Target, a mobilization protein from Mesorhizobium: MSDATLLRLEAKFNANSDREEQAGDRIEELEAKFDRLRKRIRKTDQKLDRRTREGSLLFDKIMKTRATTLAGLLVKVRVRERWNTDDEKTEITILKSLVADLKAMGEERS

Starting binder, a 64-residue minibinder: MTLEELEERLQKIHDEIVKNGLPFEPIVEFLVYLLEGAIEAKTKEERKIYGDFASKILKEAEKN

Structure prediction before any mutation:
């Protein structure tokens, strides 16, 4: 009677231990997937950082290049629209660049 | 003058440019006025009004 009870309890213990091991294996698999996603996020963040630096360099070059035609002025207008920043410093940079262009164009045509 | 009054005045000037199809050259001095107004503006809102209107007129000049 008590020995038969022990054998039944052993079977339940072994079944529960199997479920524990299966749950642990699932956790390890989920952690591995999470680590792969984190690596992809870091790589994408590095790419974004490179794009941001290149964008700033191109912005500076564009604003320092004199526009000589209406088409050139409109390049700067479209850059201003896409820049979409609350940074007053860059807004004033764009406005000053356009003013310098317009004054130069007026002087050459007088 | 209020910002609303400024916008109304600038809109009337814009509408006259569109109606008459003025070429780029006669409006250069007005564009400089608008852009210098934006640079010198005391508030971000006033700066935006001048700057956006100058952009609008430049785009309209492309059509002519």
């Amino acid at each position: 009677m008590s020995d038969a009870t022990l054998l039944r309890l052993e079977a339940k213990f072994n079944a529960n231990s199997d479920r524990e091991e299966q749950a642990g294996d699932r956790i390890e698999e989920l952690e591995a997937k999470f680590d792969r996603l984190r690596k992809r996020i870091r790589k994408t963040d590095q790419k974004l950082d490179r794009r941001t630096r290149e964008g700033s360099l191109l912005f500076d070059k564009i604003m320092k290049t004199r526009a000589t035609t209406l088409a050139g002025l409109l390049v700067k207008v479209r850059v201003r629209e896409r820049w979409n920043t609350d940074d007053e410093k860059t807004e004033i940079t764009i406005l000053k660049s356009l003013v310098a262009d317009l004054k130069a164009m007026g002087e050459e045509r007088s | 003058m209020t910002l609303e009054e400024l916008e109304e005045r600038l809109q009337k000037i814009h509408d006259e440019i569109v109606k008459n199809g003025l070429p780029f050259e006669p409006i250069v001095e007005f564009l400089v006025y608008l852009l210098e107004g934006a640079i010198e503006a005391k508030t971000k809102e006033e700066r935006k009004i001048y700057g956006d209107f100058a952009s609008k007129i430049l785009k309209e000049a492309e059509k002519n």

The site is mostly helical. Target L70, L73, L74, L95, L98, V99 and L102 offer a hydrophobic surface, accompanied by charged R80, E81, E88, K103 and R109. The binder meets it with helices 2 and 3. All structures and outcomes here are computed predictions, not measurements. Each variant is built on the incumbent, the best design so far, and residues belong to the binder unless marked as the target's.

Problem: Is the G51→S + L58→P variant predicted to bind more strongly than the starting design?

Solution: No, it is predicted to be far weaker. In helix 3, G51 grazes target R80 and L95, and L58 rests on target L73. The variant cannot be placed reliably. Proline may disrupt the helix, though serine could contribute to the loss.

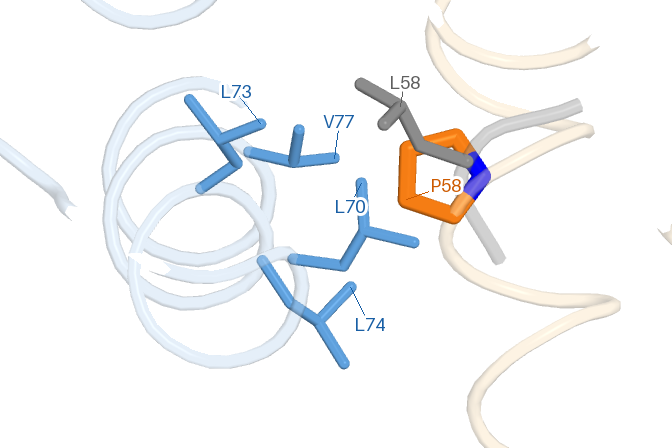
L58→P beside target L70, L73, L74 and V77, with the old side chain gray, the new one orange and target residues blue. Throughout, dashed lines are the polar contacts of just the one model drawn; the text goes by what most predictions agree on, which may be fewer bonds.

Problem: If we introduce E25→S + E62→K, should we expect the binder to improve?

Solution: No, expect a decline. In helix 2, serine gives up E25's salt bridge with target R109. In helix 3, K62 still touches target L74 but brings positive charge near target R78. Either electrostatic change could be responsible.

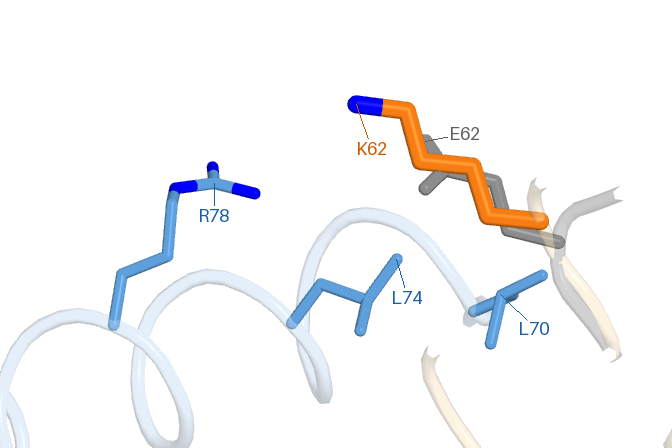
E62→K with target L70, L74 and R78.

Problem: Is modelled binding tighter or looser after H14→F + V32→I?

Solution: Tighter in the model, and this variant becomes the incumbent. Position 14, in helix 1, has no lasting target contact before or after. In helix 2, I32 meets target L102 and K103 as valine does. Its extra carbon may fill that space better, but neither mutation is tested alone.

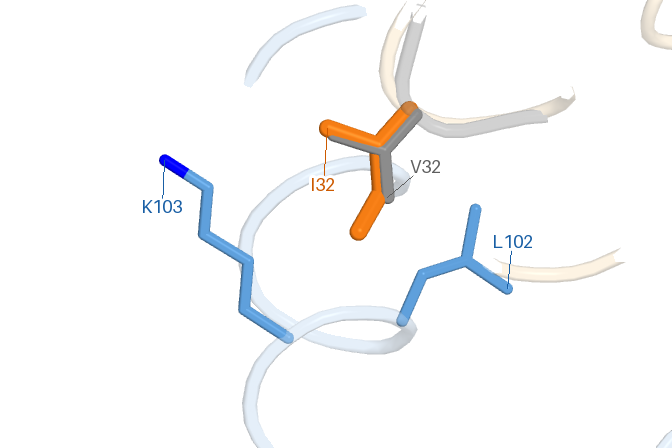
V32→I with target L102 and K103.

Problem: Would E25→A + I39→F be worth keeping for binding purposes?

Solution: No, predicted binding declines sharply. E25 has no stable target partner in this incumbent, while I39 in helix 2 lies against target L95 and K96. No dependable arrangement emerges for the variant, so a poor fit of the bulkier ring is only a guess.

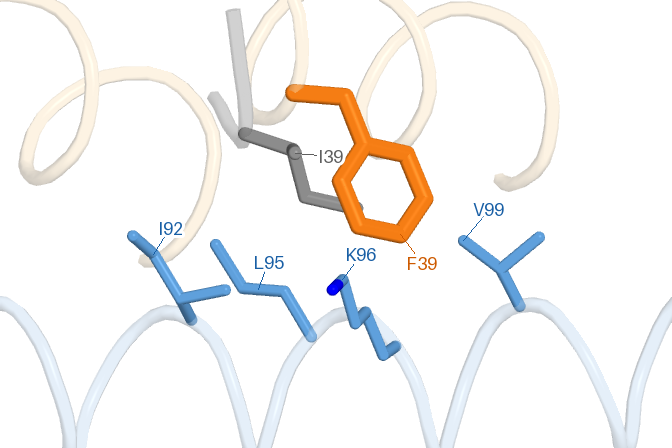
I39→F with target I92, L95, K96 and V99.

Problem: Is the F24→L + E62→D variant predicted to be a stronger binder than the incumbent?

Solution: No, the prediction is much weaker binding. F24 in helix 2 touches target M105 and R109, and E62 touches target L74. Both replacements are smaller and might fall short of those partners, but the variant's position is too uncertain to tell.

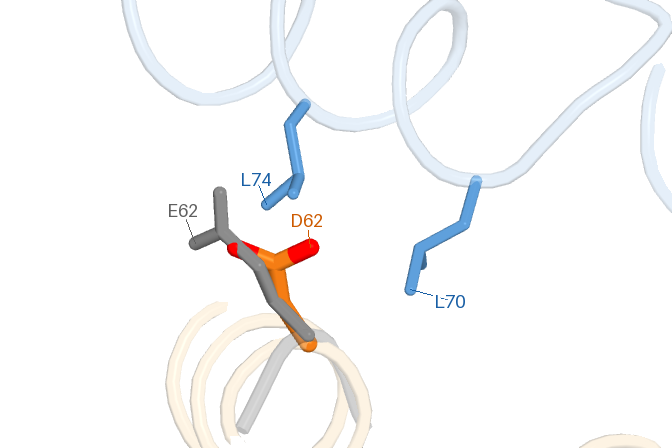
E62→D with target L70 and L74.

Problem: Should we expect an improvement from L31→V + L58→F + A61→G?

Solution: No, expect a large decline. V31 in helix 2 retains contact with target L102. F58 keeps target L73 and adds target V77, L98 and L102, while G61 only brushes target L70, where alanine sits snugly. Wider contact need not mean better fit: the ring may crowd the interface, and glycine may destabilize helix 3.

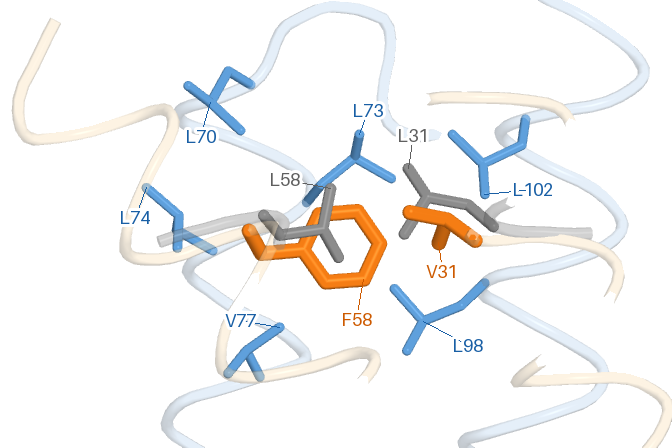
L58→F and L31→V with target L70, L73, L74, V77, L98 and L102.

Problem: Should binding be tighter or looser after F24→M + K44→W?

Solution: Far looser, as modelled. M24 loses target M105 and only skims target R109. In helix 3, K44 touches target E88, whereas W44 spreads across target D86, D87, E88 and E91. R47 gains packing against target E88, but K48 approaches the like-charged target R80. Removing a positive charge beside an acidic patch may be part of the cost.

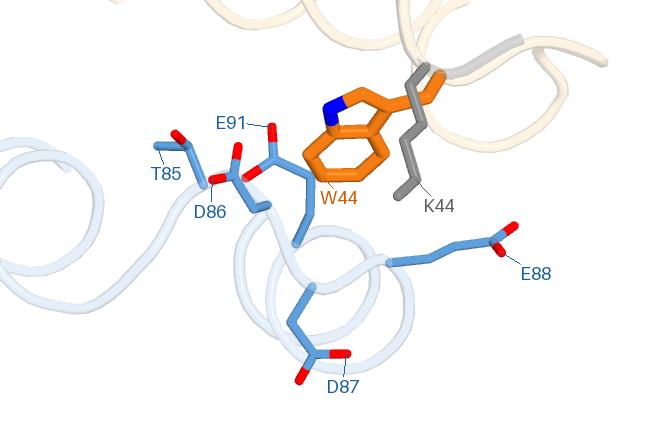
K44→W with target T85, D86, D87, E88 and E91.

Problem: If E25→V + E36→T + L58→I were adopted, would it be worth keeping?

Solution: No, computed binding falls steeply. E25 has no steady partner to lose, but E36 in helix 2 lies on target V99 and pairs with target K103, and L58 meets target L73. The variant finds no reliable placement. Threonine cannot form that salt bridge, and all the replacements are beta-branched, which may weaken the helices.

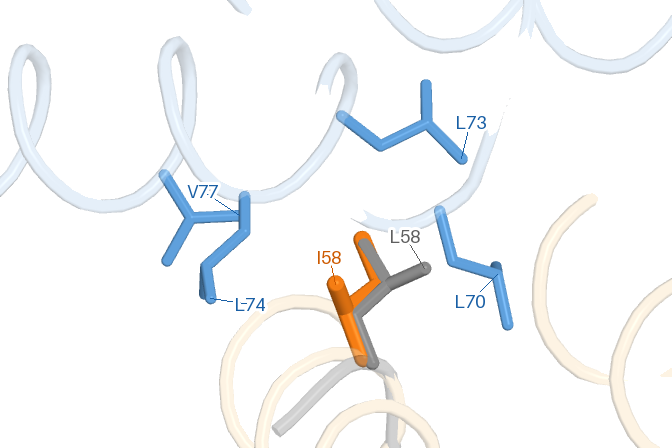
L58→I with target L70, L73, L74 and V77.

Problem: Is the E25→D + K44→L + R47→E variant expected to bind more strongly than the incumbent?

Solution: No, far weaker binding is expected. In the incumbent, E25 is unengaged and K44 touches target E88. R47, in helix 3, forms a salt bridge with target E88 and lies along target E91, I92 and L95. The variant's contacts are uncertain, but replacing these positive charges with leucine and an acid plausibly sets up repulsion with the target's glutamates.

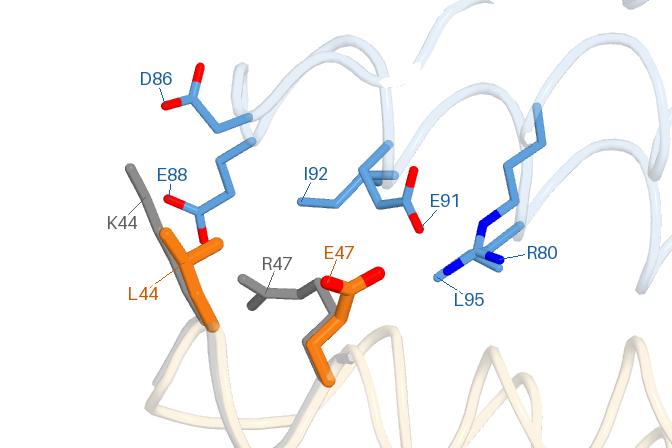
R47→E and K44→L with target R80, D86, E88, E91, I92 and L95.

Problem: If we introduce L58→M + E62→V, should we expect the binder to improve?

Solution: No, expect no meaningful change, so the incumbent stays. M58 reaches beyond target L73 to target L74 and V77, and V62 adds target L70 and A71 while keeping target L74. Meanwhile R47 loses target E91 and A61 loses target L70, so gains and losses may cancel.

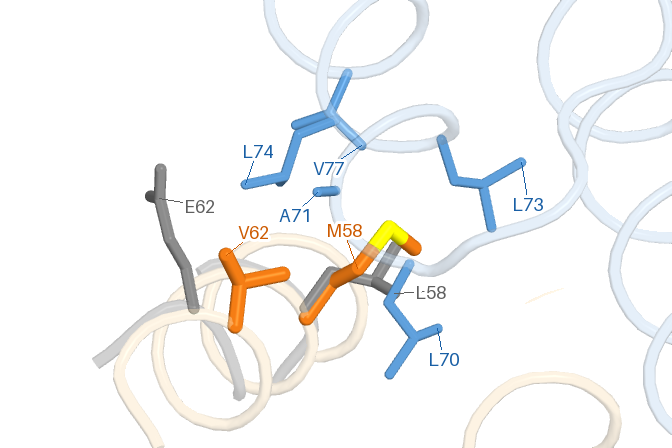
L58→M and E62→V with target L70, A71, L73, L74 and V77.

Problem: Is predicted binding tighter or looser after L31→F + I32→V?

Solution: Much looser, by prediction. Both incumbent residues contact target L102, and I32 also meets target K103. The variant has no trustworthy bound structure. Since valine at 32 is accommodated in the starting design, the ring at 31 is the likelier cause.

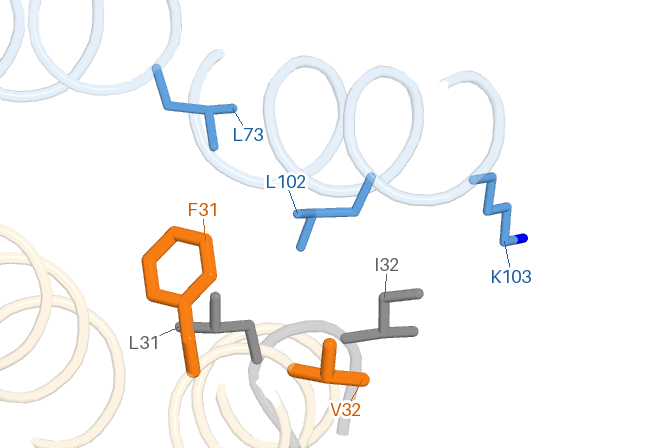
I32→V and L31→F with target L73, L102 and K103.

Problem: Would L31→W + A61→P be worth adopting for binding?

Solution: No, predicted binding drops greatly. L31 normally sits against target L102 and A61 against target L70, but where their replacements sit is unclear. Tryptophan may be too large, and proline may distort helix 3.

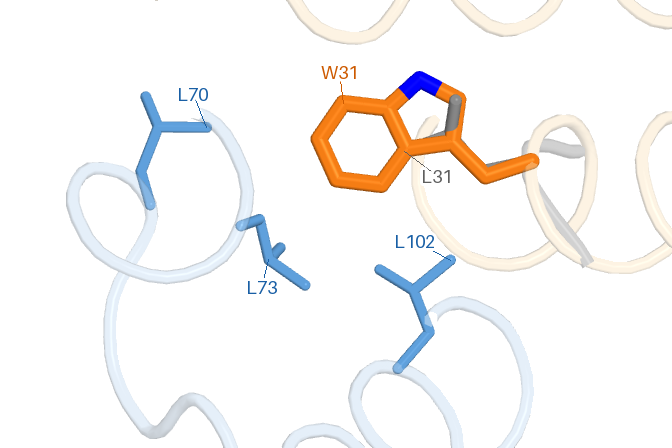
L31→W with target L70, L73 and L102.

Problem: Is the E25→D + V28→I variant predicted to be a stronger binder than the incumbent?

Solution: Yes, it is predicted to be stronger and becomes the incumbent. D25 packs against target R109 and forms a salt bridge with it, which E25 in the previous incumbent lacks. Nearby in helix 2, I28 keeps valine's contact with target L102 and extends to target G106, whose lack of a side chain may leave room. Either mutation or both could help.

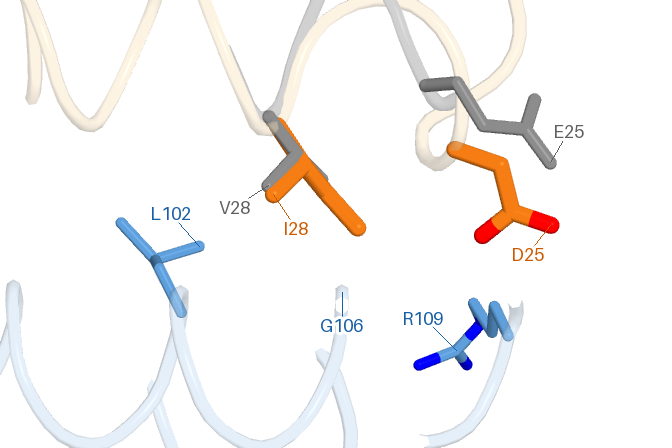
V28→I and E25→D with target L102, G106 and R109.

Problem: Should we expect I13→R + F24→M + L31→A to improve the binder?

Solution: Yes, improvement is expected, and all three mutations carry forward. Position 13 in helix 1 remains off the interface. M24 exchanges phenylalanine's contacts, here target L70, L73, L102 and M105, for target R109, while A31 still touches target L102. Packing also disappears between D25 and target R109, K44 and target E88, and R47 and target E91. These contacts do not explain the gain. F24→M also appears in the much poorer variant with K44→W, so its companions or background presumably matter.

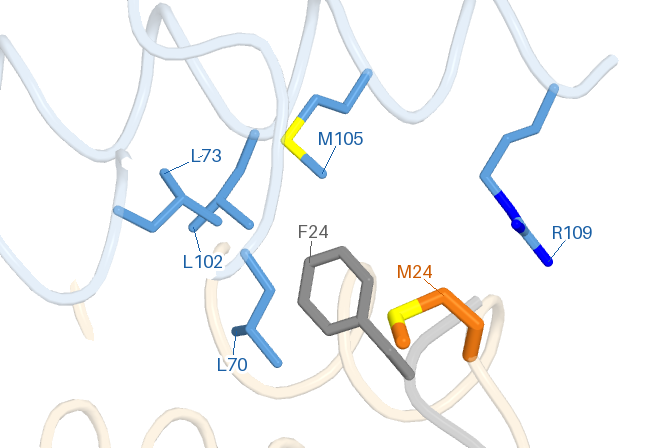
F24→M with target L70, L73, L102, M105 and R109.

Problem: Is computed binding tighter or looser after E40→K + N64→Q?

Solution: Neither, really, and the incumbent remains. Position 40 in helix 2 and position 64 in the terminal loop make no persistent target contact in either form, which fits the similar prediction.

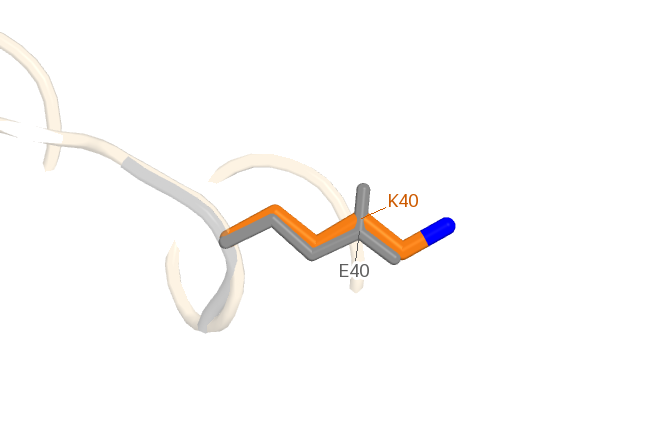
E40→K, with no target residue near enough to draw.

Problem: If A31→L + S55→E were adopted, would it be worth keeping?

Solution: No, predicted binding declines severely. L31 touches target L102 as alanine does. In helix 3, S55's hydrogen bond to target R80 gives way to a glutamate lying on target V77, near the like-charged target E81. M24, I28 and L58 gain target L70, M105 and L73 respectively, but R47 leaves target I92 and L95, and D52 loses its salt bridge with target R80. Repulsion, renewed bulk at 31 or both may shift the binder.

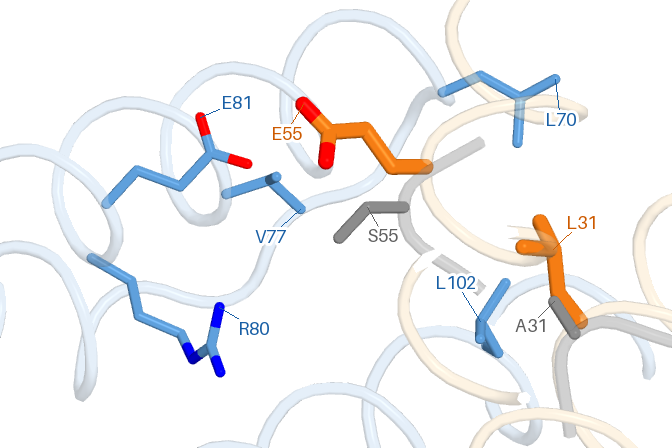
S55→E and A31→L with target L70, V77, R80, E81 and L102.

The best design overall carries I13→R + H14→F + F24→M + E25→D + V28→I + L31→A + V32→I. It is predicted to bind far better than the start, with a confidently modelled interface.

Final binder: MTLEELEERLQKRFDEIVKNGLPMDPIIEFAIYLLEGAIEAKTKEERKIYGDFASKILKEAEKN

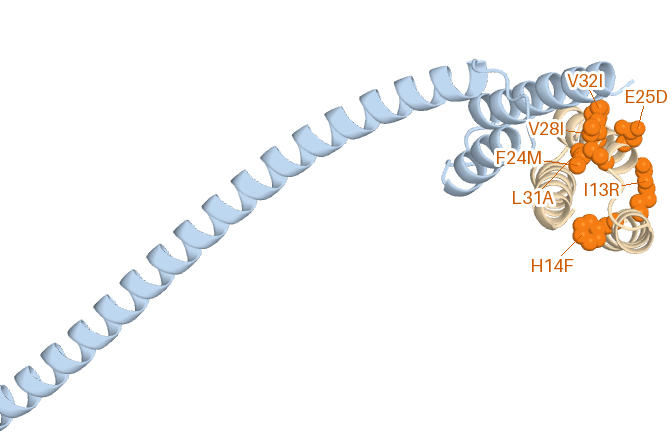
The final complex, with the target pale blue, the binder pale orange and side chains that differ from the start as orange spheres.

The predictions favor an aliphatic face on helix 2. I28, A31 and I32 gather around target L102, while L35, A38 and I39 cover target L95 and its neighbors. Isoleucine at 28 and 32 and alanine at 31 each arrive in an improved variant, though always with other mutations. On helix 3, A61 and E62 cover target L70 and L74, and methionine at 58 with valine at 62 is tolerated.

Around that core, the predictions favor complementary charges: D25 with target R109, E36 with target K103, R47 with target E88, D52 with target R80 and K59 with target E81. Small, polar S55 adds a hydrogen bond to target R80, and flexible M24 rests on target R109.

The features to avoid are inferred from combined mutations. The predictions disfavor variants with aromatic rings at 31, 39, 44 or 58, proline at 58 or 61, glycine at 61, an acid at 47 or 55 near the target's glutamates, or lysine at 62 beside target R78.